Engineer: How does an antibody grip helices where greasy side chains lie among charged ones, next to a loop with polar backbone to satisfy? The target is a Nif11 domain-containing protein from Desulfovibrionaceae, and the binder is an Fv.

Target sequence: MTLIEHGELVRRALEYVQEERCRRPDAPLSSLLDEAGMRFNLTPLDAAQLARLFSETGQEPSAPCKR

Starting binder: VH: QVQLVQSGAEVKKPGSSVKVSCKASGGSSSVLPISWVRQAPGQGLEWMGWILAVFGSTNYAQKFQGRVIITADESSNTAYMELNSLKSEDTAVYYCAKRRPFFDSSGSLNLRGAMHIWGQGTMVTVSS VL: DIVLTQTPLSLPVSLGDQASISCRSSQSLLDSDGNNYLHWYLQKPGQSPKLLIYKASNRASGVPDRFSGSGSGTDFTLKISRVEAEDLGVYFCSQTVYESPTTFGAGTKLELK

A model of the two together, with the target as the first chain:
């Protein structure tokens, strides 16, 4: 049985949200974050902290997605 | 609006340690990522290191490697900086500061932004 | 570590003057993503630093348009078109190009003649 490091699961969840935000630009960010939390089995605390990282970008214009 | 509130001033003897706290408050902000920067009296700014606890990551400036421990309690939105083996030249104001993430041109969340929110600073005086 | 050299170290002005502050980097701050990772801060006496300009030329929220940043690669400039009393203090440039050590310039003190 292999345990995945706590930080690695969150890192994978971040990558998922980044990719899906590009593929589905009309999808609400909150929906993408919920998907990531479920897919990577994030704790409620980790899911909330990941969401906070993304919410900080919503206070300034972001670069267009090029993916 | 988000504020970073630091613990109060401290007077320490050489050879001891200090632990400064930095609490994010106001709105939904977090202590991720948090940097620590110090400023000796009449001197410039010196970056000490940073933490992104949700990824289990810390980075320390080489000068402080082995003497500084940066930690965070995500549930309380509080970061900590502990500096060990204090010397008189460690007398300084210690700041915590929060970087602004942004999406770079590849669509990746980039954490190399400027420090847009700073704590009020914590004076640490090291003297006999 | 990347060394940032600011000039001048002291800049005496009269209110209403234009001021110009230089920051030169020992290495290019222009990353392959096209961004210059050079930022400007103002520290007023007794206060924490405050962000003015990020990524060379972008004004932070609430910063008056009399502040402008320019430059790329190794040479950067902060300009203040009409100095006001509230602009006095020490200006620092800082870089975040590399993952490890952020560094700062030594500062430029903007002060009245």
């Amino acid at each position: 049985m292999t345990l995945i490091e706590h930080g690695e699961l969150v890192r994978r969840a971040l990558e998922y949200v980044q990719e899906e935000r590009c593929r589905r630009p009309d999808a609400p960010l909150s929906s993408l974050l919920d998907e990531a939390g479920m897919r990577f089995n994030l704790t409620p605390l980790d899911a909330a902290q990941l969401a906070r990282l993304f919410s900080e970008t919503g206070q300034e214009p972001s670069a267009p997605c090029k993916r | 609006q988000v504020q970073l509130v630091q613990s109060g001033a401290e007077v320490k003897k050489p050879g001891s340690s200090v632990k400064v706290s930095c609490k994010a408050s106001g709105g939904s902000s977090s202590v991720l990522p948090i940097s620590w920067v110090r400023q000796a009296p009449g001197q410039g700014l010196e970056w000490m290191g940073w933490i992104l606890a949700v990824f289990g990551s810390t980075n320390y400036a080489q000068k402080f490697q082995g003497r500084v421990i940066i930690t965070a309690d995500e549930s309380s939105n509080t970061a900590y900086m502990e500096l060990n083996s204090l010397k008189s030249e460690d007398t300084a104001v210690y700041y915590c500061a929060k970087r602004r993430p942004f999406f770079d041109s590849s669509g990746s969340l980039n954490l190399r932004g400027a420090m847009h929110i700073w704590g009020q600073g914590t004076m640490v005086t090291v003297s006999s | 570590d990347i060394v940032l050299t600011q000039t001048p170290l002291s800049l005496p002005v009269s209110l209403g003057d234009q001021a110009s502050i230089s920051c030169r980097s020992s290495q290019s701050l222009l990353d392959s993503d096209g961004n210059n990772y050079l930022h400007w801060y103002l520290q007023k006496p007794g206060q924490s630093p405050k962000l003015l300009i990020y990524k060379a030329s972008n004004r932070a929220s609430g910063v008056p348009d009399r502040f402008s940043g320019s430059g790329s690669g190794t040479d950067f400039t902060l300009k203040i078109s009409r100095v006001e009393a509230e602009d006095l203090g020490v200006y620092f440039c800082s870089q975040t190009v590399y993952e490890s050590p952020t560094t700062f310039g030594a500062g430029t003190k903007l002060e009245l003649k």

Analyst: It has to cover the nonpolar surface without stranding polar groups. Every structure and binding effect here is computed, not measured. Numbering runs sequentially along each chain; H: and L: mark the binder's heavy and light chains, and unprefixed residues are the target's.

Engineer: Do H:p.Val54Ile and H:p.Leu109Gly improve recognition of the target?

Analyst: No, predicted recognition worsens. In the starting design, H:Val54 in CDR-H2 rests against Val10, Asp46 and Gln49. H:Leu109 in CDR-H3 covers Leu14, Leu53 and Phe54, and its backbone hydrogen-bonds to Gln18. The variant has no reliable pose. Glycine plausibly leaves that nonpolar patch bare, but the replacements are not separated.

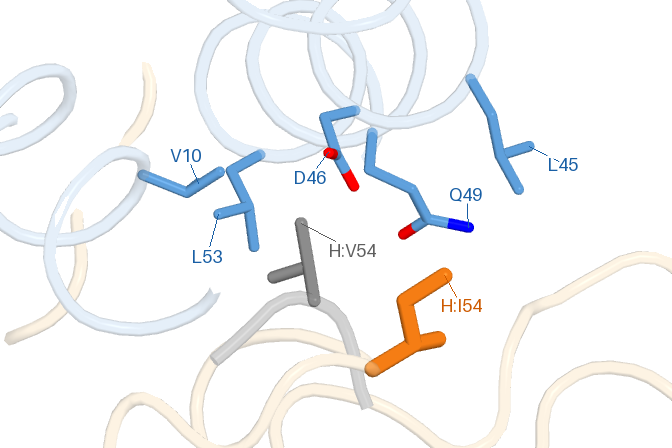
H:p.Val54Ile near target Val10, Gln49 and Leu53, with the old side chain gray, the new one orange and target residues blue. The close-ups each come from a single predicted structure, whose polar contacts are dashed; only those that persist from model to model count as bonds in the text.

Engineer: Evaluate the effect of H:p.Ser30Leu, H:p.Arg100Gly and H:p.Pro101Asp on affinity.

Analyst: Predicted affinity decreases. H:Ser30 lay against Arg52, H:Arg100 grazed Glu56, and H:Pro101 met Leu53 and Glu56. No dependable pose emerges, though removing a positive charge and adding a negative one beside Glu56 could be unfavorable.

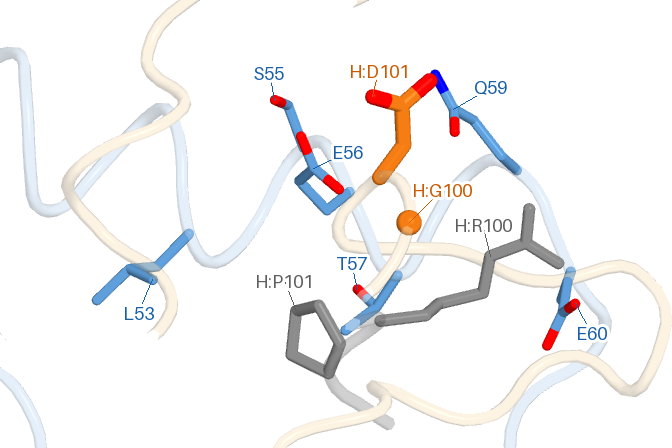
H:p.Pro101Asp and H:p.Arg100Gly laid onto the earlier pose, near target Leu53, Glu56 and Thr57.

Engineer: Judge the variant with H:p.Leu32Gln, H:p.Pro33Trp and H:p.Leu109Tyr: does binding drop?

Analyst: Yes, it is predicted to drop. In CDR-H1, H:Leu32 touched Gln49 and H:Pro33 skimmed Leu53. Bulky rings at H:33 and H:109 might crowd the helical surface, but the new placement is too uncertain to tell.

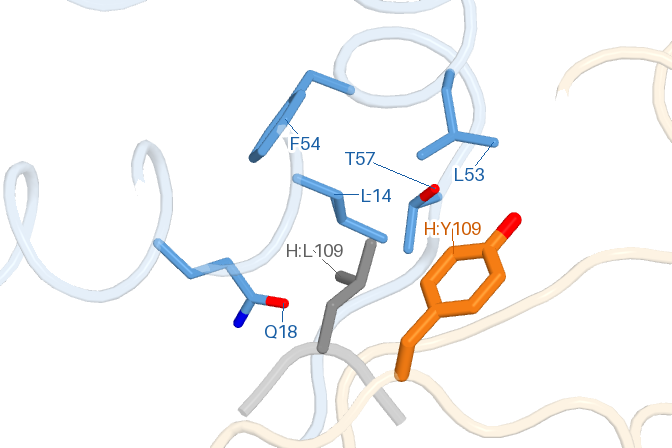
H:p.Leu109Tyr near target Leu14, Gln18, Leu53 and Phe54.

Engineer: Would H:p.Ser28Glu with H:p.Leu32Ile make a stronger or weaker candidate?

Analyst: Neither; it seems equivalent in the prediction. H:Ile32 meets Gln49 just as leucine did. H:Glu28 gives up serine's backbone hydrogen bond to Arg52 and only brushes Arg52, Ser55 and Glu56, forming no salt bridge. The starting design remains the best so far.

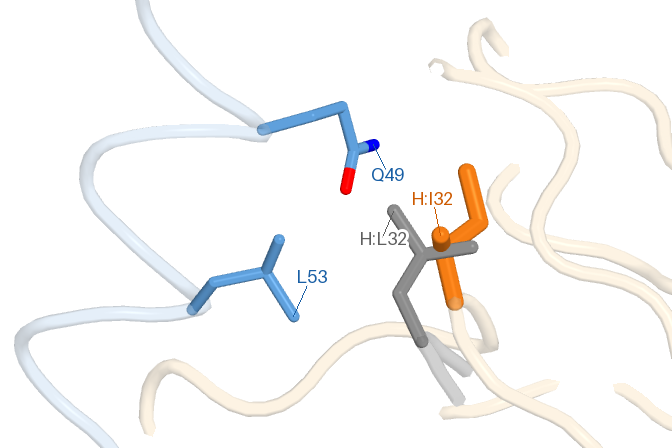
H:p.Leu32Ile near target Gln49 and Leu53.

Engineer: Weaker or stronger: the binder with H:p.Ser29Phe, H:p.Phe55Leu and H:p.Gly107Ser?

Analyst: Weaker, as modelled. H:Phe55 in CDR-H2 spread across Val10, Arg11, Leu14 and Leu53, the H:Gly107 backbone bonded to Arg21, and H:Ser29 hardly reached Arg52 and Glu56. Leucine may not replace the ring's broad face, though no trustworthy pose confirms this.

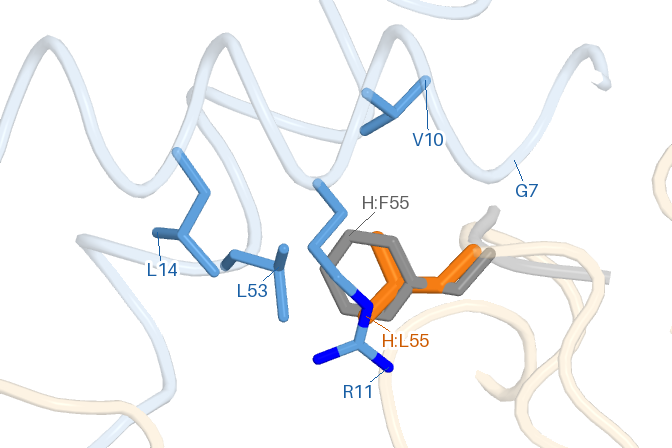
H:p.Phe55Leu near target Val10, Arg11, Leu14 and Leu53.

Engineer: Do H:p.Pro101Leu, H:p.Phe102Tyr and H:p.Ser108Arg confer improved recognition?

Analyst: Yes, predicted recognition improves, and this becomes the best design so far. H:Leu101 moves from proline's Leu53 and Glu56 contacts to Thr57, and bonds backbone to backbone with Gly58. H:Tyr102 lies against Gly58 and Glu60, where phenylalanine only grazed Thr57, and H:Arg108 makes fuller contact with Gln18.

The H:Phe103 backbone also pairs with Gly58 and Glu60, and L:Lys55 gains a salt bridge to Glu60, while some helix contacts lapse, including H:Phe55 with Leu53. Replacing proline frees a backbone NH and loosens the chain, which may help CDR-H3 align with the target's loop, but the credit belongs to the set.

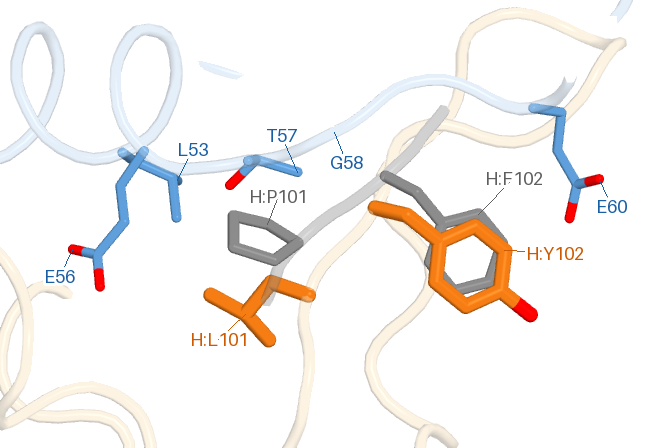
H:p.Pro101Leu and H:p.Phe102Tyr near target Thr57, Gly58 and Glu60.

Engineer: How do H:p.Phe55Val and H:p.Ser57Tyr affect affinity?

Analyst: Predicted affinity decreases sharply, with no credible pose. H:Phe55 covered Val10, Arg11 and Leu14, and H:Ser57 hydrogen-bonded to Arg11. Valine may be too short for that surface, or tyrosine too large beside it.

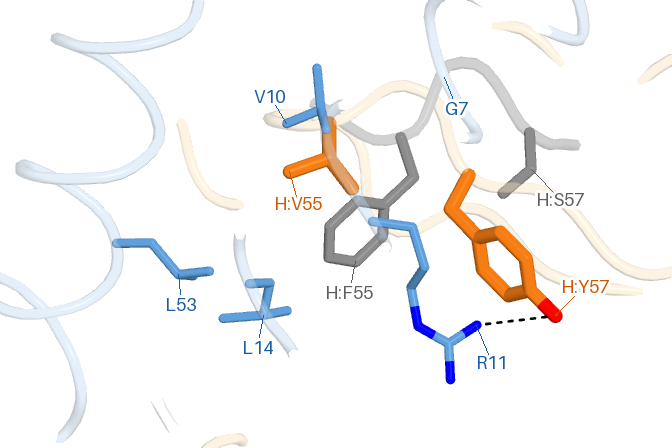
H:p.Phe55Val and H:p.Ser57Tyr near target Val10, Arg11 and Leu14.

Engineer: Judge H:p.Phe55Trp with H:p.Leu101Asn: does binding drop?

Analyst: Yes, steeply in the prediction, and the pose is unresolved. Tryptophan may overfill phenylalanine's seat, while asparagine puts a polar group where leucine met Thr57. Smaller and larger residues at H:55 have both accompanied losses, suggesting a close fit, though none comes alone.

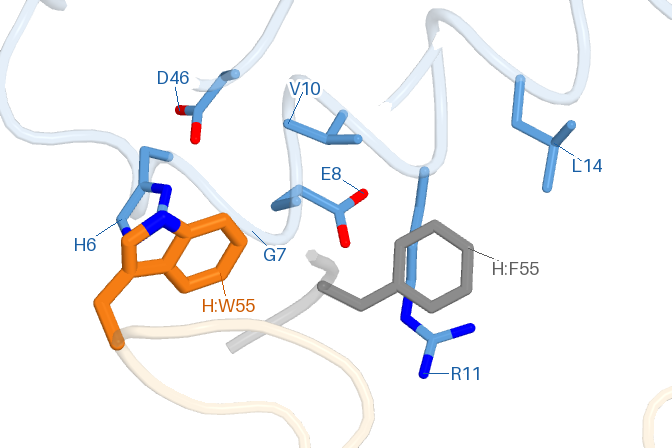
H:p.Phe55Trp laid onto the earlier pose, near target Gly7, Val10, Arg11 and Leu14.

Engineer: Would H:p.Ser30Thr with H:p.Leu101Pro be a stronger or weaker candidate?

Analyst: Weaker, the prediction suggests. H:Thr30 loses serine's backbone bond to Glu56. The restored proline touches Glu56 and Thr57, but neither it nor H:Phe103 bonds to Gly58, and H:Tyr102 leaves Glu60. Gains elsewhere, such as H:Leu109 against Phe54, apparently cannot offset the disrupted loop pairing.

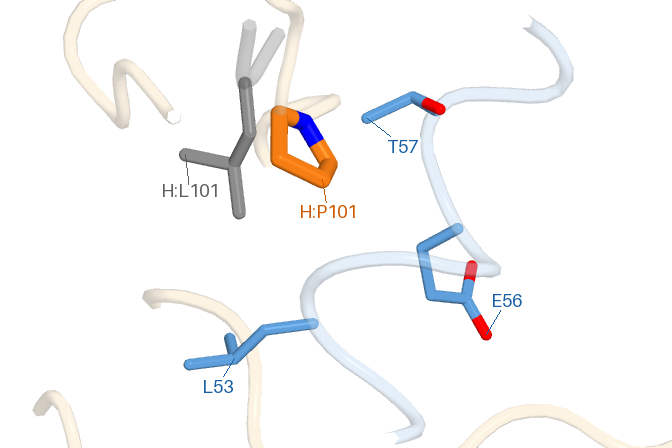
H:p.Leu101Pro near target Leu53, Glu56 and Thr57.

Engineer: Weaker or stronger: the binder with H:p.Ser29His and H:p.Gly107Pro?

Analyst: Much weaker, by prediction. H:His29 and H:Pro107 sit against Glu56 and Gln18 respectively, which their predecessors only brushed. Yet hydrogen bonds vanish between H:Ser57 and Arg11 and between the H:Leu109 backbone and Gln18. Proline may restrict a turn that relies on glycine's flexibility.

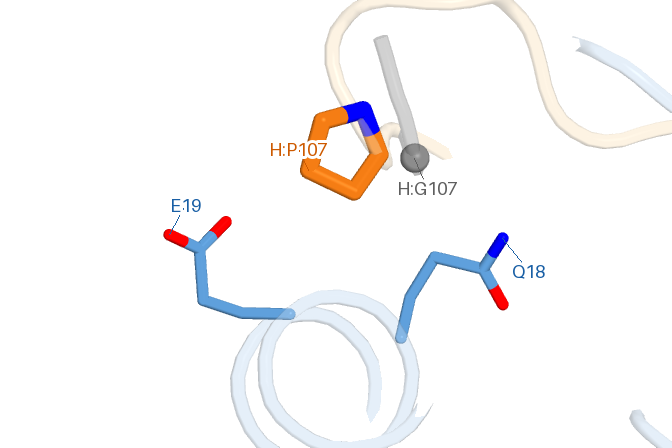
H:p.Gly107Pro near target Gln18 and Glu19, with the old binder laid onto the new pose.

Engineer: Do H:p.Ser30Thr and H:p.Val54Ile improve recognition?

Analyst: Yes, modelled recognition improves, making this the best design so far. H:Val54 had come to touch only Gln49; isoleucine's extra carbon extends the contact to nonpolar Val10 and Leu53. H:Thr30 again has no lasting contact. H:Leu32 gains Glu56, while H:Ser57 releases Arg11 and framework H:Glu74 leaves Leu45.

Isoleucine's reach is the likelier explanation, though it is not isolated. Both replacements appeared in losing steps, which casts suspicion on their partners there, H:p.Leu109Gly and H:p.Leu101Pro.

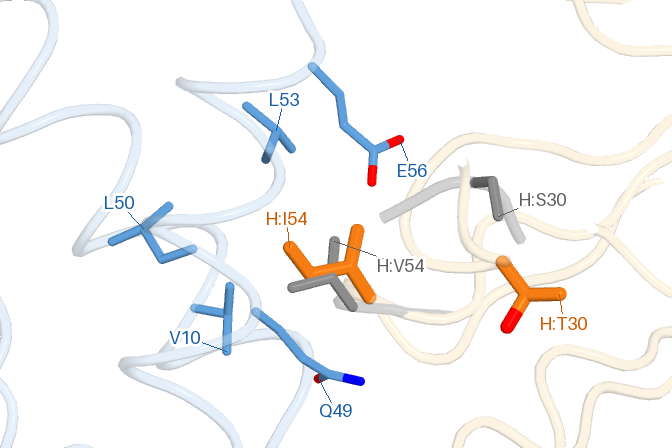
H:p.Val54Ile and H:p.Ser30Thr near target Val10, Gln49, Leu53 and Glu56.

Engineer: Evaluate the effect of H:p.Leu32Phe, H:p.Tyr102Asn and H:p.Leu109Ile on affinity.

Analyst: Computed affinity decreases greatly. H:Leu32 lay on Leu53 and Glu56, H:Tyr102 on Glu60, and H:Leu109 on Leu14, Leu53 and Thr57. Isoleucine branches closer to the backbone and may fit differently, but without a settled pose the contacts cannot assign blame.

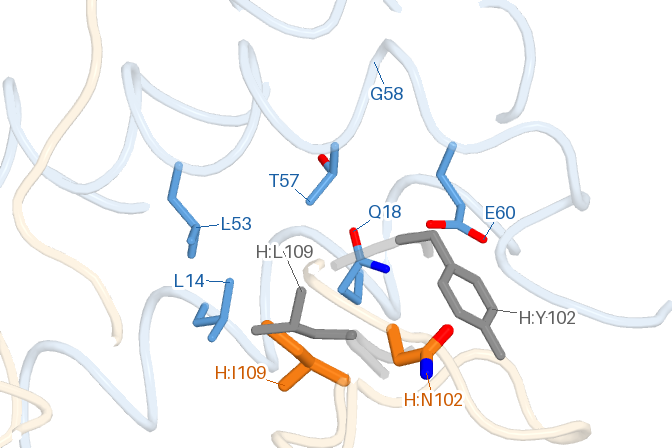
H:p.Leu109Ile and H:p.Tyr102Asn near target Leu14, Gln18, Leu53 and Glu60.

Engineer: Judge H:p.Asp104Glu with H:p.Leu109Thr: does binding drop?

Analyst: Yes, the predicted drop is large. H:Glu104 loses aspartate's backbone bond to Gln59. H:Thr109 scarcely reaches Leu14, giving up Leu53, Thr57 and the Gln18 bond, and H:Phe103 unpairs from Gly58 and Glu60. H:Ser57 regains Arg11, but CDR-H3 seems to loosen on both helices and loop.

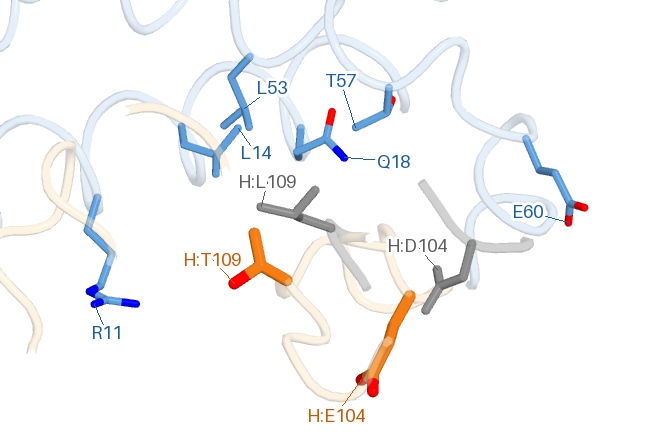
H:p.Leu109Thr and H:p.Asp104Glu near target Leu14, Gln18, Leu53 and Glu60.

Engineer: Would H:p.Asp104Glu with H:p.Gly107Phe be a stronger or weaker candidate?

Analyst: Far weaker, it seems from the model. H:Phe107 presses on Gln18, Cys22 and Cys65, which glycine merely skirted, and its backbone bonds to Gln18 while that of H:Leu109 lets go. H:Glu104 again loses Gln59. It features in both of these large losses, so the longer acid is suspect despite its unchanged charge.

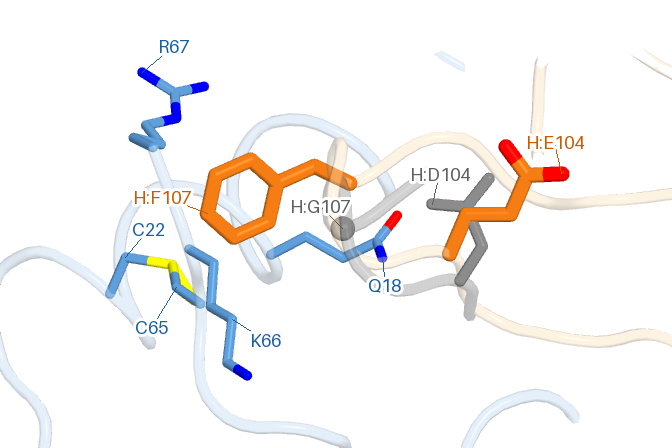
H:p.Gly107Phe and H:p.Asp104Glu near target Gln18, Cys22 and Cys65, with the old binder laid onto the new pose.

Engineer: Weaker or stronger: the binder with H:p.Ser29Leu and L:p.Asp33Asn?

Analyst: Stronger, as predicted, and now the best design so far. H:Leu29 gives up serine's hydrogen bond to Glu56 and has no stable contact; L:33, in CDR-L1, has none before or after. Instead, H:Thr30 settles on Gln49, H:Val31 shifts from Gln49 to Glu56, H:Leu32 leaves Glu56, and H:Phe103 reaches Leu14. The benefit may be indirect, and the replacements' own contacts do not explain it.

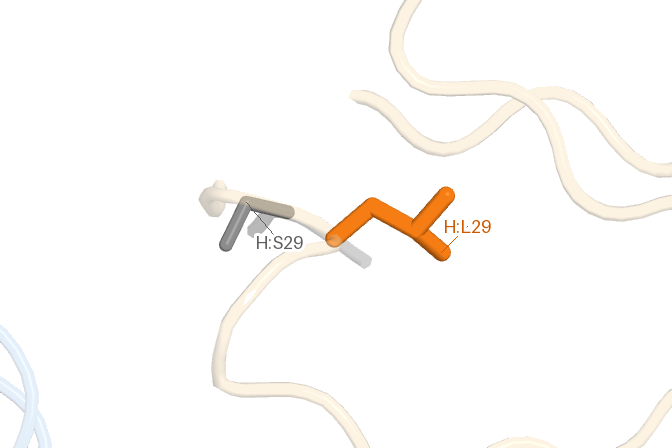
H:p.Ser29Leu, with the old binder laid onto the new pose and no target residue close enough to draw.

Engineer: Do H:p.Ser57Glu and H:p.Arg99Asn confer improved recognition?

Analyst: No, predicted recognition worsens greatly. H:Glu57 forms a salt bridge with Arg11 where serine had no firm contact, but H:Phe103 loses its packing against Gln59. Neither residue at H:99, in CDR-H3, steadily touches the target. The arginine might support its own loop, or the salt bridge might not repay the cost of shedding water.

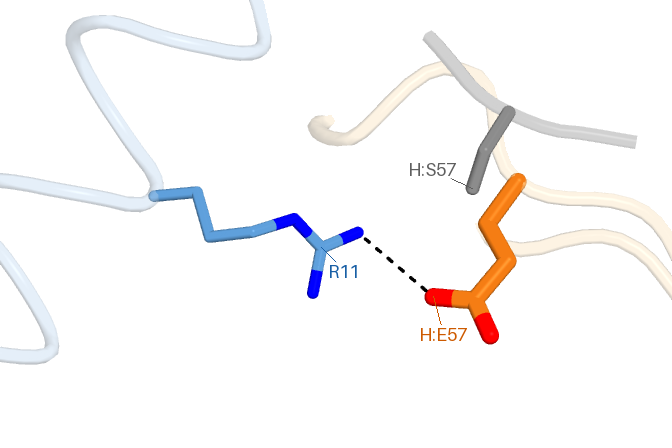
H:p.Ser57Glu near target Arg11.

Engineer: Which design is best overall?

Analyst: The one carrying H:p.Ser29Leu, H:p.Ser30Thr, H:p.Val54Ile, H:p.Pro101Leu, H:p.Phe102Tyr, H:p.Ser108Arg and L:p.Asp33Asn. Its predicted binding is far better than the starting design's, with moderate confidence in the interface.

Final binder: VH: QVQLVQSGAEVKKPGSSVKVSCKASGGSLTVLPISWVRQAPGQGLEWMGWILAIFGSTNYAQKFQGRVIITADESSNTAYMELNSLKSEDTAVYYCAKRRLYFDSSGRLNLRGAMHIWGQGTMVTVSS VL: DIVLTQTPLSLPVSLGDQASISCRSSQSLLDSNGNNYLHWYLQKPGQSPKLLIYKASNRASGVPDRFSGSGSGTDFTLKISRVEAEDLGVYFCSQTVYESPTTFGAGTKLELK

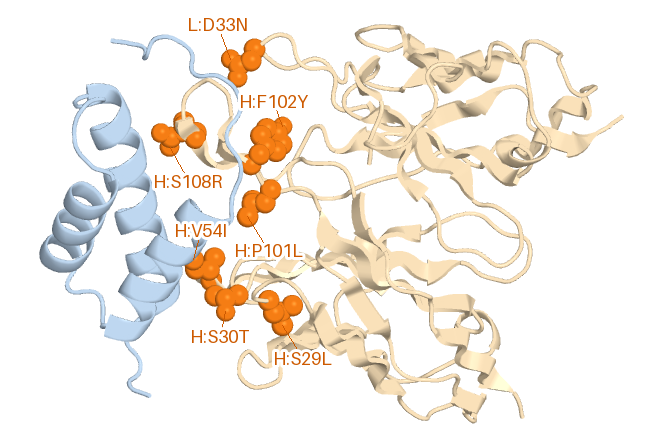
The whole final complex, with the target pale blue, the binder pale orange and side chains that differ from the start as orange spheres.

Engineer: What does this target want from a binder?

Analyst: The predictions favor well-fitted nonpolar side chains on the helices: H:Ile54 over Val10, Gln49 and Leu53, H:Phe55 over Val10, Arg11 and Leu14, and H:Leu109 over Leu14 and Leu53, with its backbone bonded to Gln18. Small CDR-H1 residues line Gln49, Arg52 and Glu56.

At the target's loop, they favor backbone pairing by H:Phe103 with Gly58 and Glu60 and by H:Asp104 with Gln59, flanked by aromatic H:Tyr102 and positive L:Lys55 at Glu60.

They count against proline in place of H:Leu101, lengthening H:Asp104, and replacing H:Phe55, H:Gly107 or H:Leu109, although each warning rests on combined replacements. An added contact, even a salt bridge, does not ensure better predicted binding, particularly when the CDR-H3 contacts slip.